# Binding a mixed surface on 5-formyltetrahydrofolate cyclo-ligase

This site on the 5-formyltetrahydrofolate cyclo-ligase of Truepera radiovictrix sets leucines and aromatic rings among glycines and charges of both signs. A binder must cover the greasy parts without burying polar groups that have no partner. All structures and binding outcomes here are computed, and none has been tested by experiment.

Target sequence: MSSAQREKGRLRRWAKGVRAKLETAALSQRVVQHVLAWPTFGAAQHVLIYLAFGGELELGGLLEAAPHKTFYATRTGSDGALTVHPLGAGGELRRHPYGFLQPPPSAPTPPERIDLAFVPGLAFDPQGHRLGYGKGFYDRLLPQLRPGVAIVGVVPEALVVAQLPAERHDRRVTHLATERGLKPVL

Starting binder: ESEEFRERLKPHLERTKNLPPEERERHLEMFLLYMKLKFMEREARREYEEAKRRKAEAGDDDDDDPPR

Modelled complex:
Amino acid sequence: MSSAQREKGRLRRWAKGVRAKLETAALSQRVVQHVLAWPTFGAAQHVLIYLAFGGELELGGLLEAAPHKTFYATRTGSDGALTVHPLGAGGELRRHPYGFLQPPPSAPTPPERIDLAFVPGLAFDPQGHRLGYGKGFYDRLLPQLRPGVAIVGVVPEALVVAQLPAERHDRRVTHLATERGLKPVL
Amino acid sequence: ESEEFRERLKPHLERTKNLPPEERERHLEMFLLYMKLKFMEREARREYEEAKRRKAEAGDDDDDDPPR
């Protein structure tokens, strides 16, 4: 195990501990308010979100506030890849055996359809590096998005760290959204 | 759930009452999806915290990360 892998392991344990103490619903409401005020969100039509799990900040308020947009979420396939699926009328949501929610099986939407993406992570840095759960699912999905699409890392301010160990060639997020605001990465 | 649902529904209907019928229906569909999502996320969070607590009590420090 490399030095970088050991550091990521320590950061993940630390981040999970911090996250367990946060008032997730209140922070989530503030993030949603910042997103709703952001002109790029106002212009986007095809929006990828995540369905919150394990203390992740919740984005569901966007569904109520922006009903004319098409929202999408990820689904974990049997091959371990993430595919993109609309969150449709009818409202069917499925629980993965691990416990998180995902849309029901359907024909995947090509990732090129997405105008704007919101992604989770355990921690982020100001340069847009993301510390994920360690299985690389989003690291494989994000390169499939069109170049120039805004990718927003959604995270409590307490979990924005000064610098993360960077993986060569991982696609960085382009913005960070915290309860304190939404801003481009450095 | 049903009390929180009713408390949120009334303001939603008031905000949308003057919209054309098709638009009101779209707003209601997304509101219902949002409320279902909130309920299911709350249940999933509760189950996750219980499972994490059981692992900690057993001394298991295996990082069983979600597959996503």
């Amino acid at each position: 195990m490399s030095s970088a892998q050991r550091e990521k392991g320590r950061l993940r344990r630390w981040a999970k501990g911090v996250r367990a103490k946060l008032e997730t619903a209140a922070l989530s409401q503030r993030v949603v308010q910042h997103v709703l005020a952001w002109p790029t969100f106002g212009a986007a039509q095809h929006v990828l979100i995540y369905l919150a799990f394990g203390g992740e900040l919740e984005l569901g308020g966007l569904l109520e506030a922006a009903p004319h947009k098409t929202f999408y979420a990820t689904r974990t396939g049997s091959d371990g890849a993430l595919t993109v699926h609309p969150l449709g009328a009818g409202g069917e949501l499925r629980r993965h055996p691990y416990g998180f929610l995902q849309p029901p099986p359907s024909a995947p939407t090509p990732p090129e359809r997405i105008d704007l993406a919101f992604v989770p992570g355990l921690a982020f840095d100001p340069q847009g590096h993301r510390l994920g759960y360690g299985k690389g699912f989003y690291d494989r999905l994000l390169p499939q998005l069109r170049p120039g699409v805004a990718i927003v890392g959604v995270v409590p301010e307490a979990l924005v760290v000064a610098q993360l160990p960077a993986e060569r060639h991982d696609r960085r997020v382009t913005h960070l959204a915290t309860e304190r605001g939404l801003k481009p990465v450095l | 759930e049903s009390e929180e649902f009713r408390e949120r529904l009334k303001p939603h209907l008031e905000r949308t009452k003057n919209l054309p019928p098709e638009e009101r229906e779209r707003h209601l569909e997304m509101f219902l999806l949002y409320m279902k999502l909130k309920f299911m996320e709350r249940e999933a969070r509760r189950e996750y915290e219980e499972a994490k607590r059981r692992k900690a009590e057993a001394g298991d420090d295996d990082d069983d990360d979600p597959p996503r």

The 68-residue minibinder meets the target mainly through its long second helix and its C-terminal tail. Each variant is built on the running best, initially the starting design, and compared with it. All mutations are in the binder.

## L33Q and R68H

Binder L33 rests on target L63 and G91. In the tail, R68 pairs with target E56, hydrogen-bonds to the L51 backbone and lies against F100.

Predicted binding is greatly weakened relative to the running best, and the model cannot place the binder reliably. Glutamine is more polar than leucine, and histidine lacks arginine's reach and dependable charge, so either could be responsible.

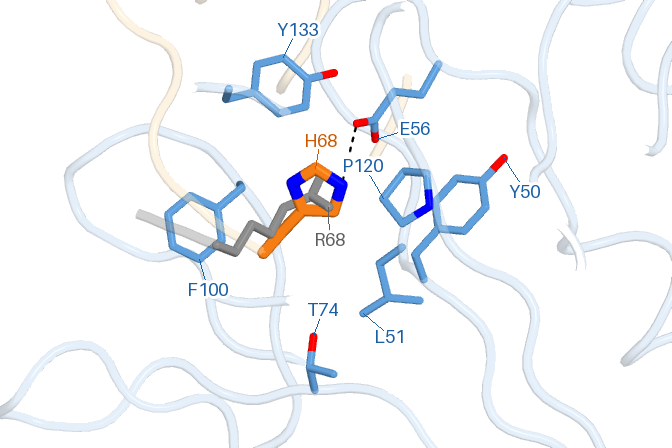
R68H near target L51, E56 and F100, with the old side chain gray, the new one orange and target residues blue. Only one of the repeated predictions is pictured each time, with dashes for its possible hydrogen bonds; the discussion ignores those that don't recur across predictions.

## H27L and Y48I

Binder H27 touches target P67, while Y48 lies over target F53 and G54.

According to the structural model, these mutations sharply decrease binding, leaving no dependable placement. Isoleucine may cover F53 less well than a flat ring does, but H27L could matter as much.

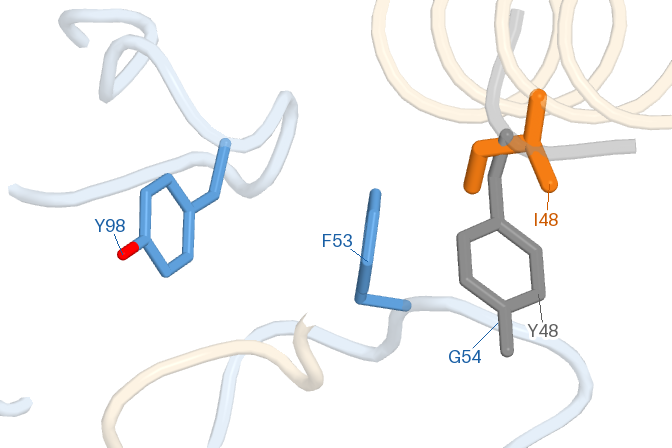
Y48I with target F53, G54 and Y98.

## E47V

Binder E47 forms a salt bridge with target R95.

By the model's reckoning, the E47V variant is a weaker binder than the running best. Valine makes no lasting contact with the target, and the lost charge pair is the likely cost.

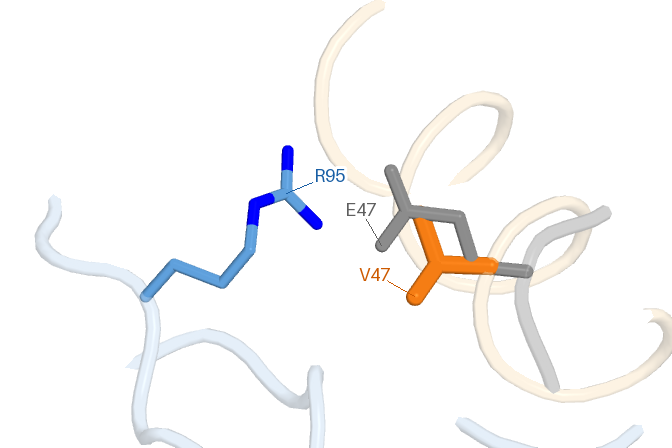
E47V beside target R95.

## M40Q

Binder M40 spans target L93 and L101.

The predicted binding call is weakened relative to the running best. Glutamine touches only L101, and binder M30 loses target L63. An amide probably suits these leucines less well than methionine's flexible, nonpolar chain.

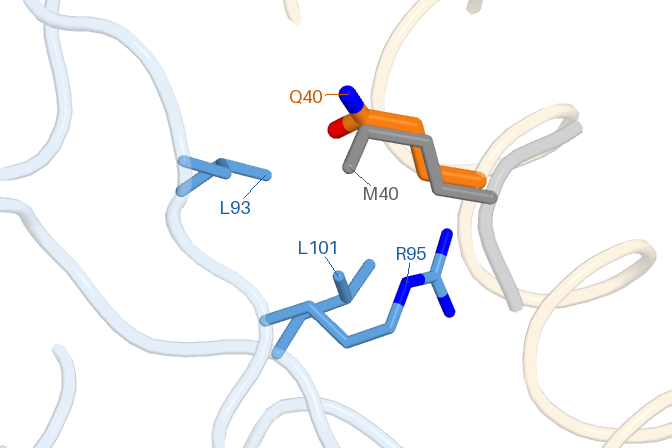
M40Q with target L93, R95 and L101.

## L37Q

Binder L37 nestles against target L51 and L93.

In the structural model, L37Q decreases binding severely, and no trustworthy complex emerges. Burying an amide among leucines likely strips it of water without offering hydrogen bonds in return.

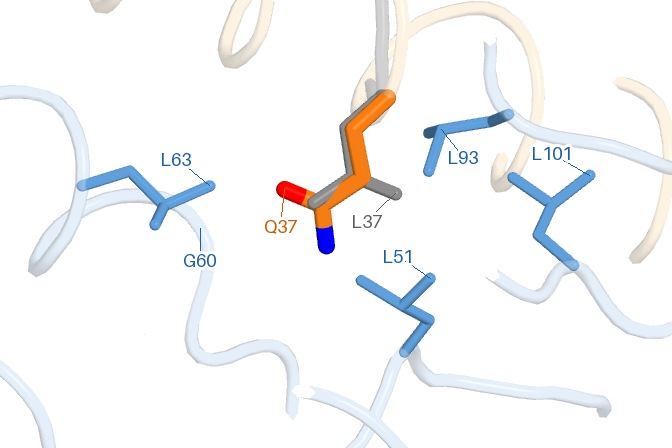
L37Q among target L51, L63, L93 and L101.

## A51R

Binder A51 has no persistent contact with the target.

The model rates the A51R variant a stronger binder than the running best. Arginine reaches the backbone of target Y98 and forms a hydrogen bond, which plausibly explains the gain. A51R is carried forward.

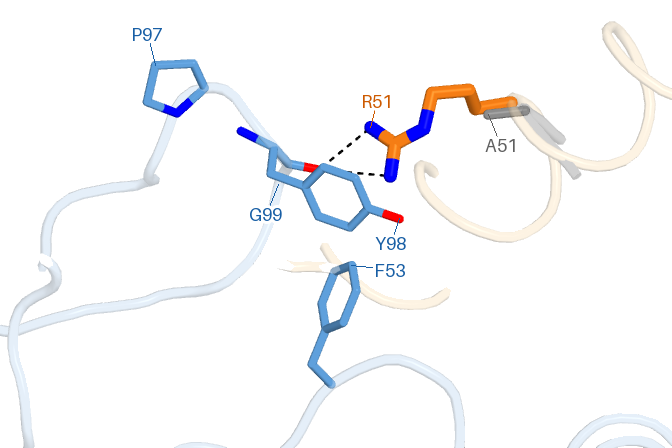
A51R near target F53, Y98 and G99.

## Y34H and A44E

Binder Y34 covers target G60, G61 and E64, while A44 only grazes target R95 and G99.

Computed binding is improved relative to the running best. H34 keeps the tyrosine's neighbours and adds hydrogen bonds to the G61 backbone and to E64. E44 meets target F53 and G99 and hydrogen-bonds to the G54 backbone. Contacts also shift around binder M30, L33 and M40.

Glycines leave the main chain accessible, which probably suits both new polar side chains, though their contributions cannot be separated. Both mutations are kept.

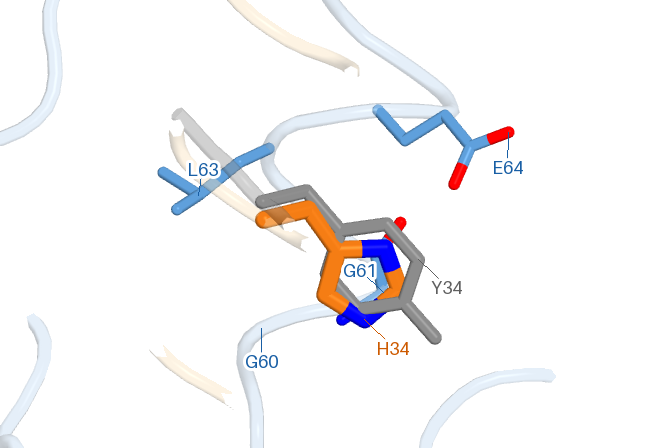
Y34H with target G60, G61 and E64.

## L37I and E49L

Binder L37 sits against target L51 and L93, and E49 only brushes target A20.

According to the structural model, this pair increases binding. I37 holds the same leucines, and L49 settles onto A20. Elsewhere, binder M30 gains target F71, L33 trades target G91 for L87, and K36 exchanges a bond to the G91 backbone for a salt bridge with target E92.

The benefit could come from the new nonpolar contact, a better-seated helix, or both. Both mutations join the running best.

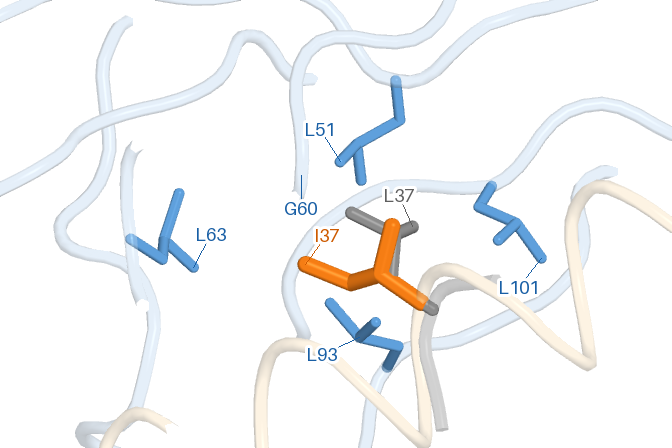
L37I among target L51, L63, L93 and L101.

## E41K

Binder E41 touches target A52 and hydrogen-bonds to its backbone, close to the like charge of target E58.

By the model's reckoning, the E41K variant binds more weakly than the running best. Lysine touches A52 and F53 and bonds to the G54 backbone instead, but forms no salt bridge with E58. Binder M30 also loses target L63 and F71. The A52 bond and the seating of the helix seem to matter more than removing a possible repulsion.

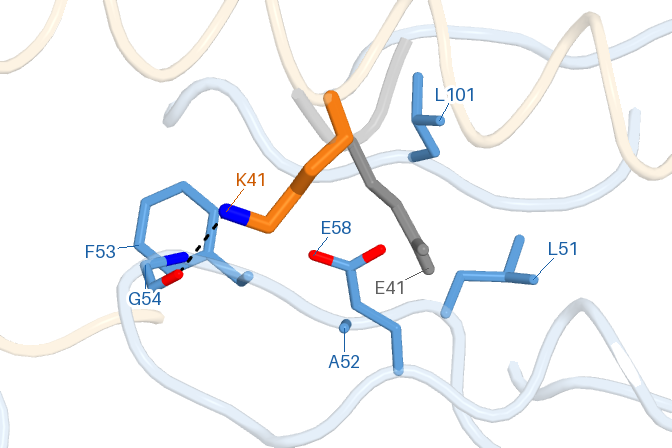
E41K with target A52, F53, G54 and E58.

## R45K and D62G

Binder R45 lies on target T24 and G55 and pairs with E58. D62 has no regular target partner.

Predicted binding is essentially unchanged relative to the running best. K45 keeps both neighbours and hydrogen-bonds to T24, while G62 stays unengaged. The salt bridges to target E58 and, from binder K36, to E92 disappear, so they may be dispensable or compensated. Neither mutation is kept.

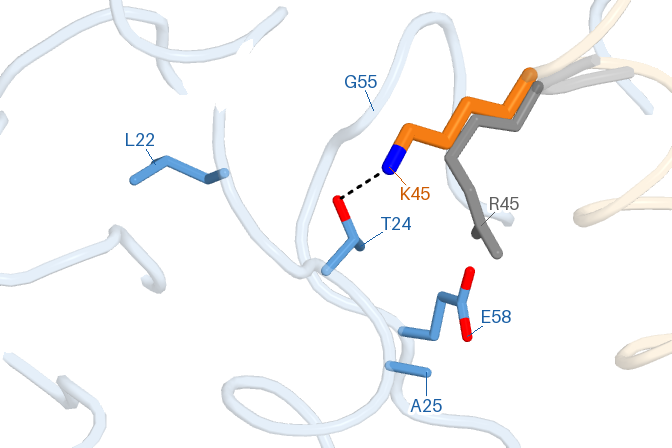
R45K near target T24, G55 and E58.

## N18D

Binder N18 sits in the loop between the helices, with no stable target contact.

In the structural model, N18D leaves binding about the same. Aspartate also stays clear of the target, probably too distant for its charge to matter. The running best retains N18.

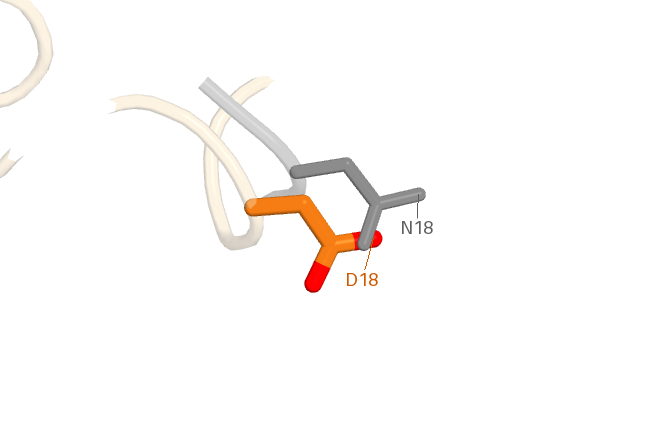
N18D, with no target residue close enough to be drawn.

## H34L and R51V

Binder H34 hydrogen-bonds to target E64 and the G61 backbone. R51, in the current running best, only skims target F53 and Y98.

The model rates this variant a much weaker binder than the running best. L34 touches G60 and E64 without hydrogen bonding, and V51 has no steady partner. Binder F31 loses target E64, and R45 loses T24 and G55. Removing the polar ring is a plausible cause, but R51V may contribute.

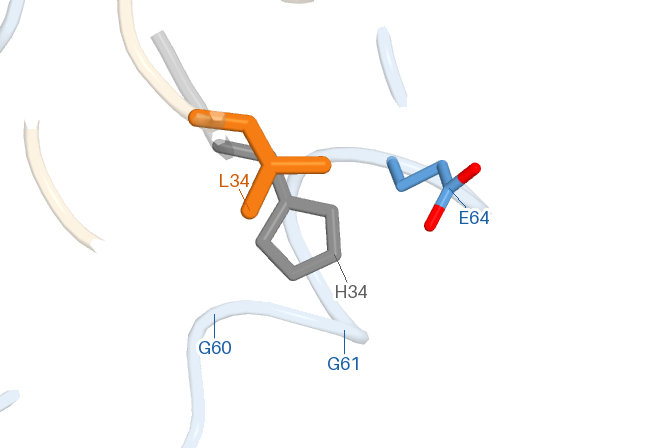
H34L with target G60, G61 and E64.

## E44H and R68D

Binder E44 touches target F53 and bonds to the G54 backbone. R68 engages target E56, F100 and the L51 backbone.

The computed binding call is weakened relative to the running best. H44 preserves the glutamate's contacts and adds a bond to the target G99 backbone. D68 gives up the arginine's partners for target Y133, and binder P67 loses target T76 and H96. Charge reversal near E56 looks the likelier cause, although it is not tested alone.

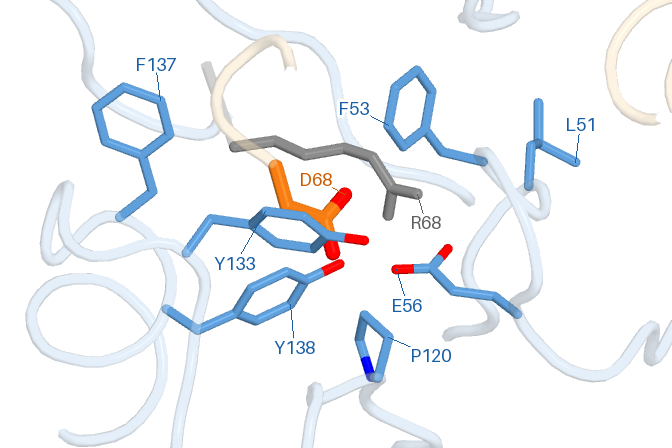
R68D near target L51, E56 and Y133.

## L33M and R51Y

Binder L33 contacts target L63 and L87, while R51 lightly touches target F53 and Y98.

According to the structural model, the pair decreases binding. M33 keeps L63 but swaps L87 for L93, and Y51 finds no lasting contact. Binder K36 moves from target E92 to L93. These modest shifts do not identify which mutation is responsible.

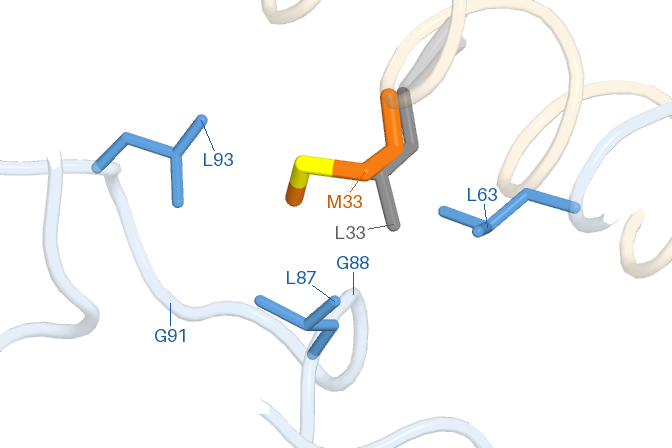
L33M with target L63, L87 and L93.

## K36F and M40Q

Binder K36 pairs with target E92, and M40 covers target L93 and L101.

By the model's reckoning, this variant is a weaker binder than the running best. F36 lands on L93, Q40 again touches only L101, and binder R45 loses target G55 and E58. M40Q was unfavourable alone on an earlier design and may explain the result, leaving the effect of K36F uncertain.

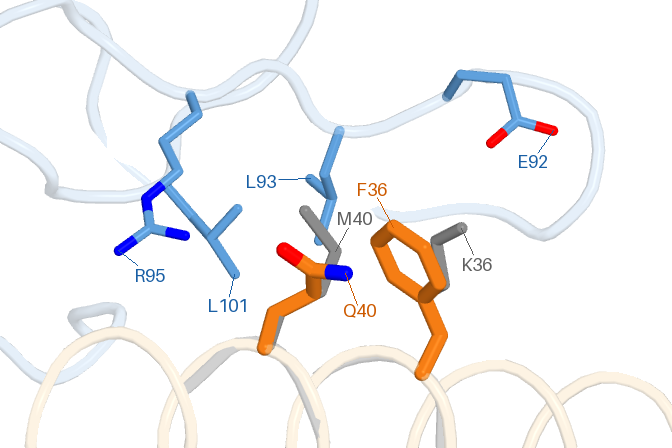
K36F and M40Q with target E92, L93 and L101.

## The resulting design

The overall best carries Y34H, L37I, A44E, E49L and A51R. It is predicted to bind far better than the starting design, with a confidently modelled interface.

Final binder: ESEEFRERLKPHLERTKNLPPEERERHLEMFLLHMKIKFMEREERREYLERKRRKAEAGDDDDDDPPR

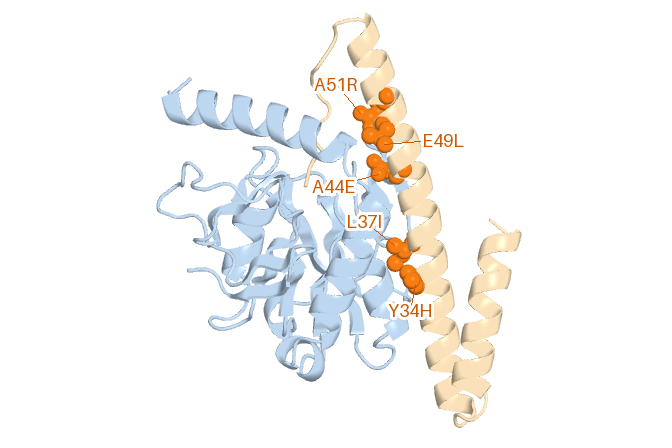
The whole final complex, with the target pale blue, the binder pale orange and side chains that differ from the start as orange spheres.

## What this target wants

The predictions favor a nonpolar core against target L51, L93 and L101: leucine or isoleucine at binder 37 and methionine at 40. Glutamine is disfavored at both. Binder M30 and L33 extend this core over target L63.

Around it, single mutations support glutamate at binder 47 for target R95 and at 41 for the A52 backbone. They also support arginine over alanine at 51, although its bond to target Y98 does not persist.

Paired mutations give less certain support to histidine at binder 34 and glutamate at 44 for the target's exposed backbone, a ring at 48 over F53, and leucine at 49 on A20. In the tail, the predictions favor keeping binder P66 and P67 among the target's aromatic rings and R68 beside E56.

Binder positions 18, 45 and 62 appear to tolerate the substitutions tried. The changes to avoid, on these predictions, are amides in the leucine patch, loss of the acid at binder 47, and a charge reversal at 41 that sacrifices its bond to target A52.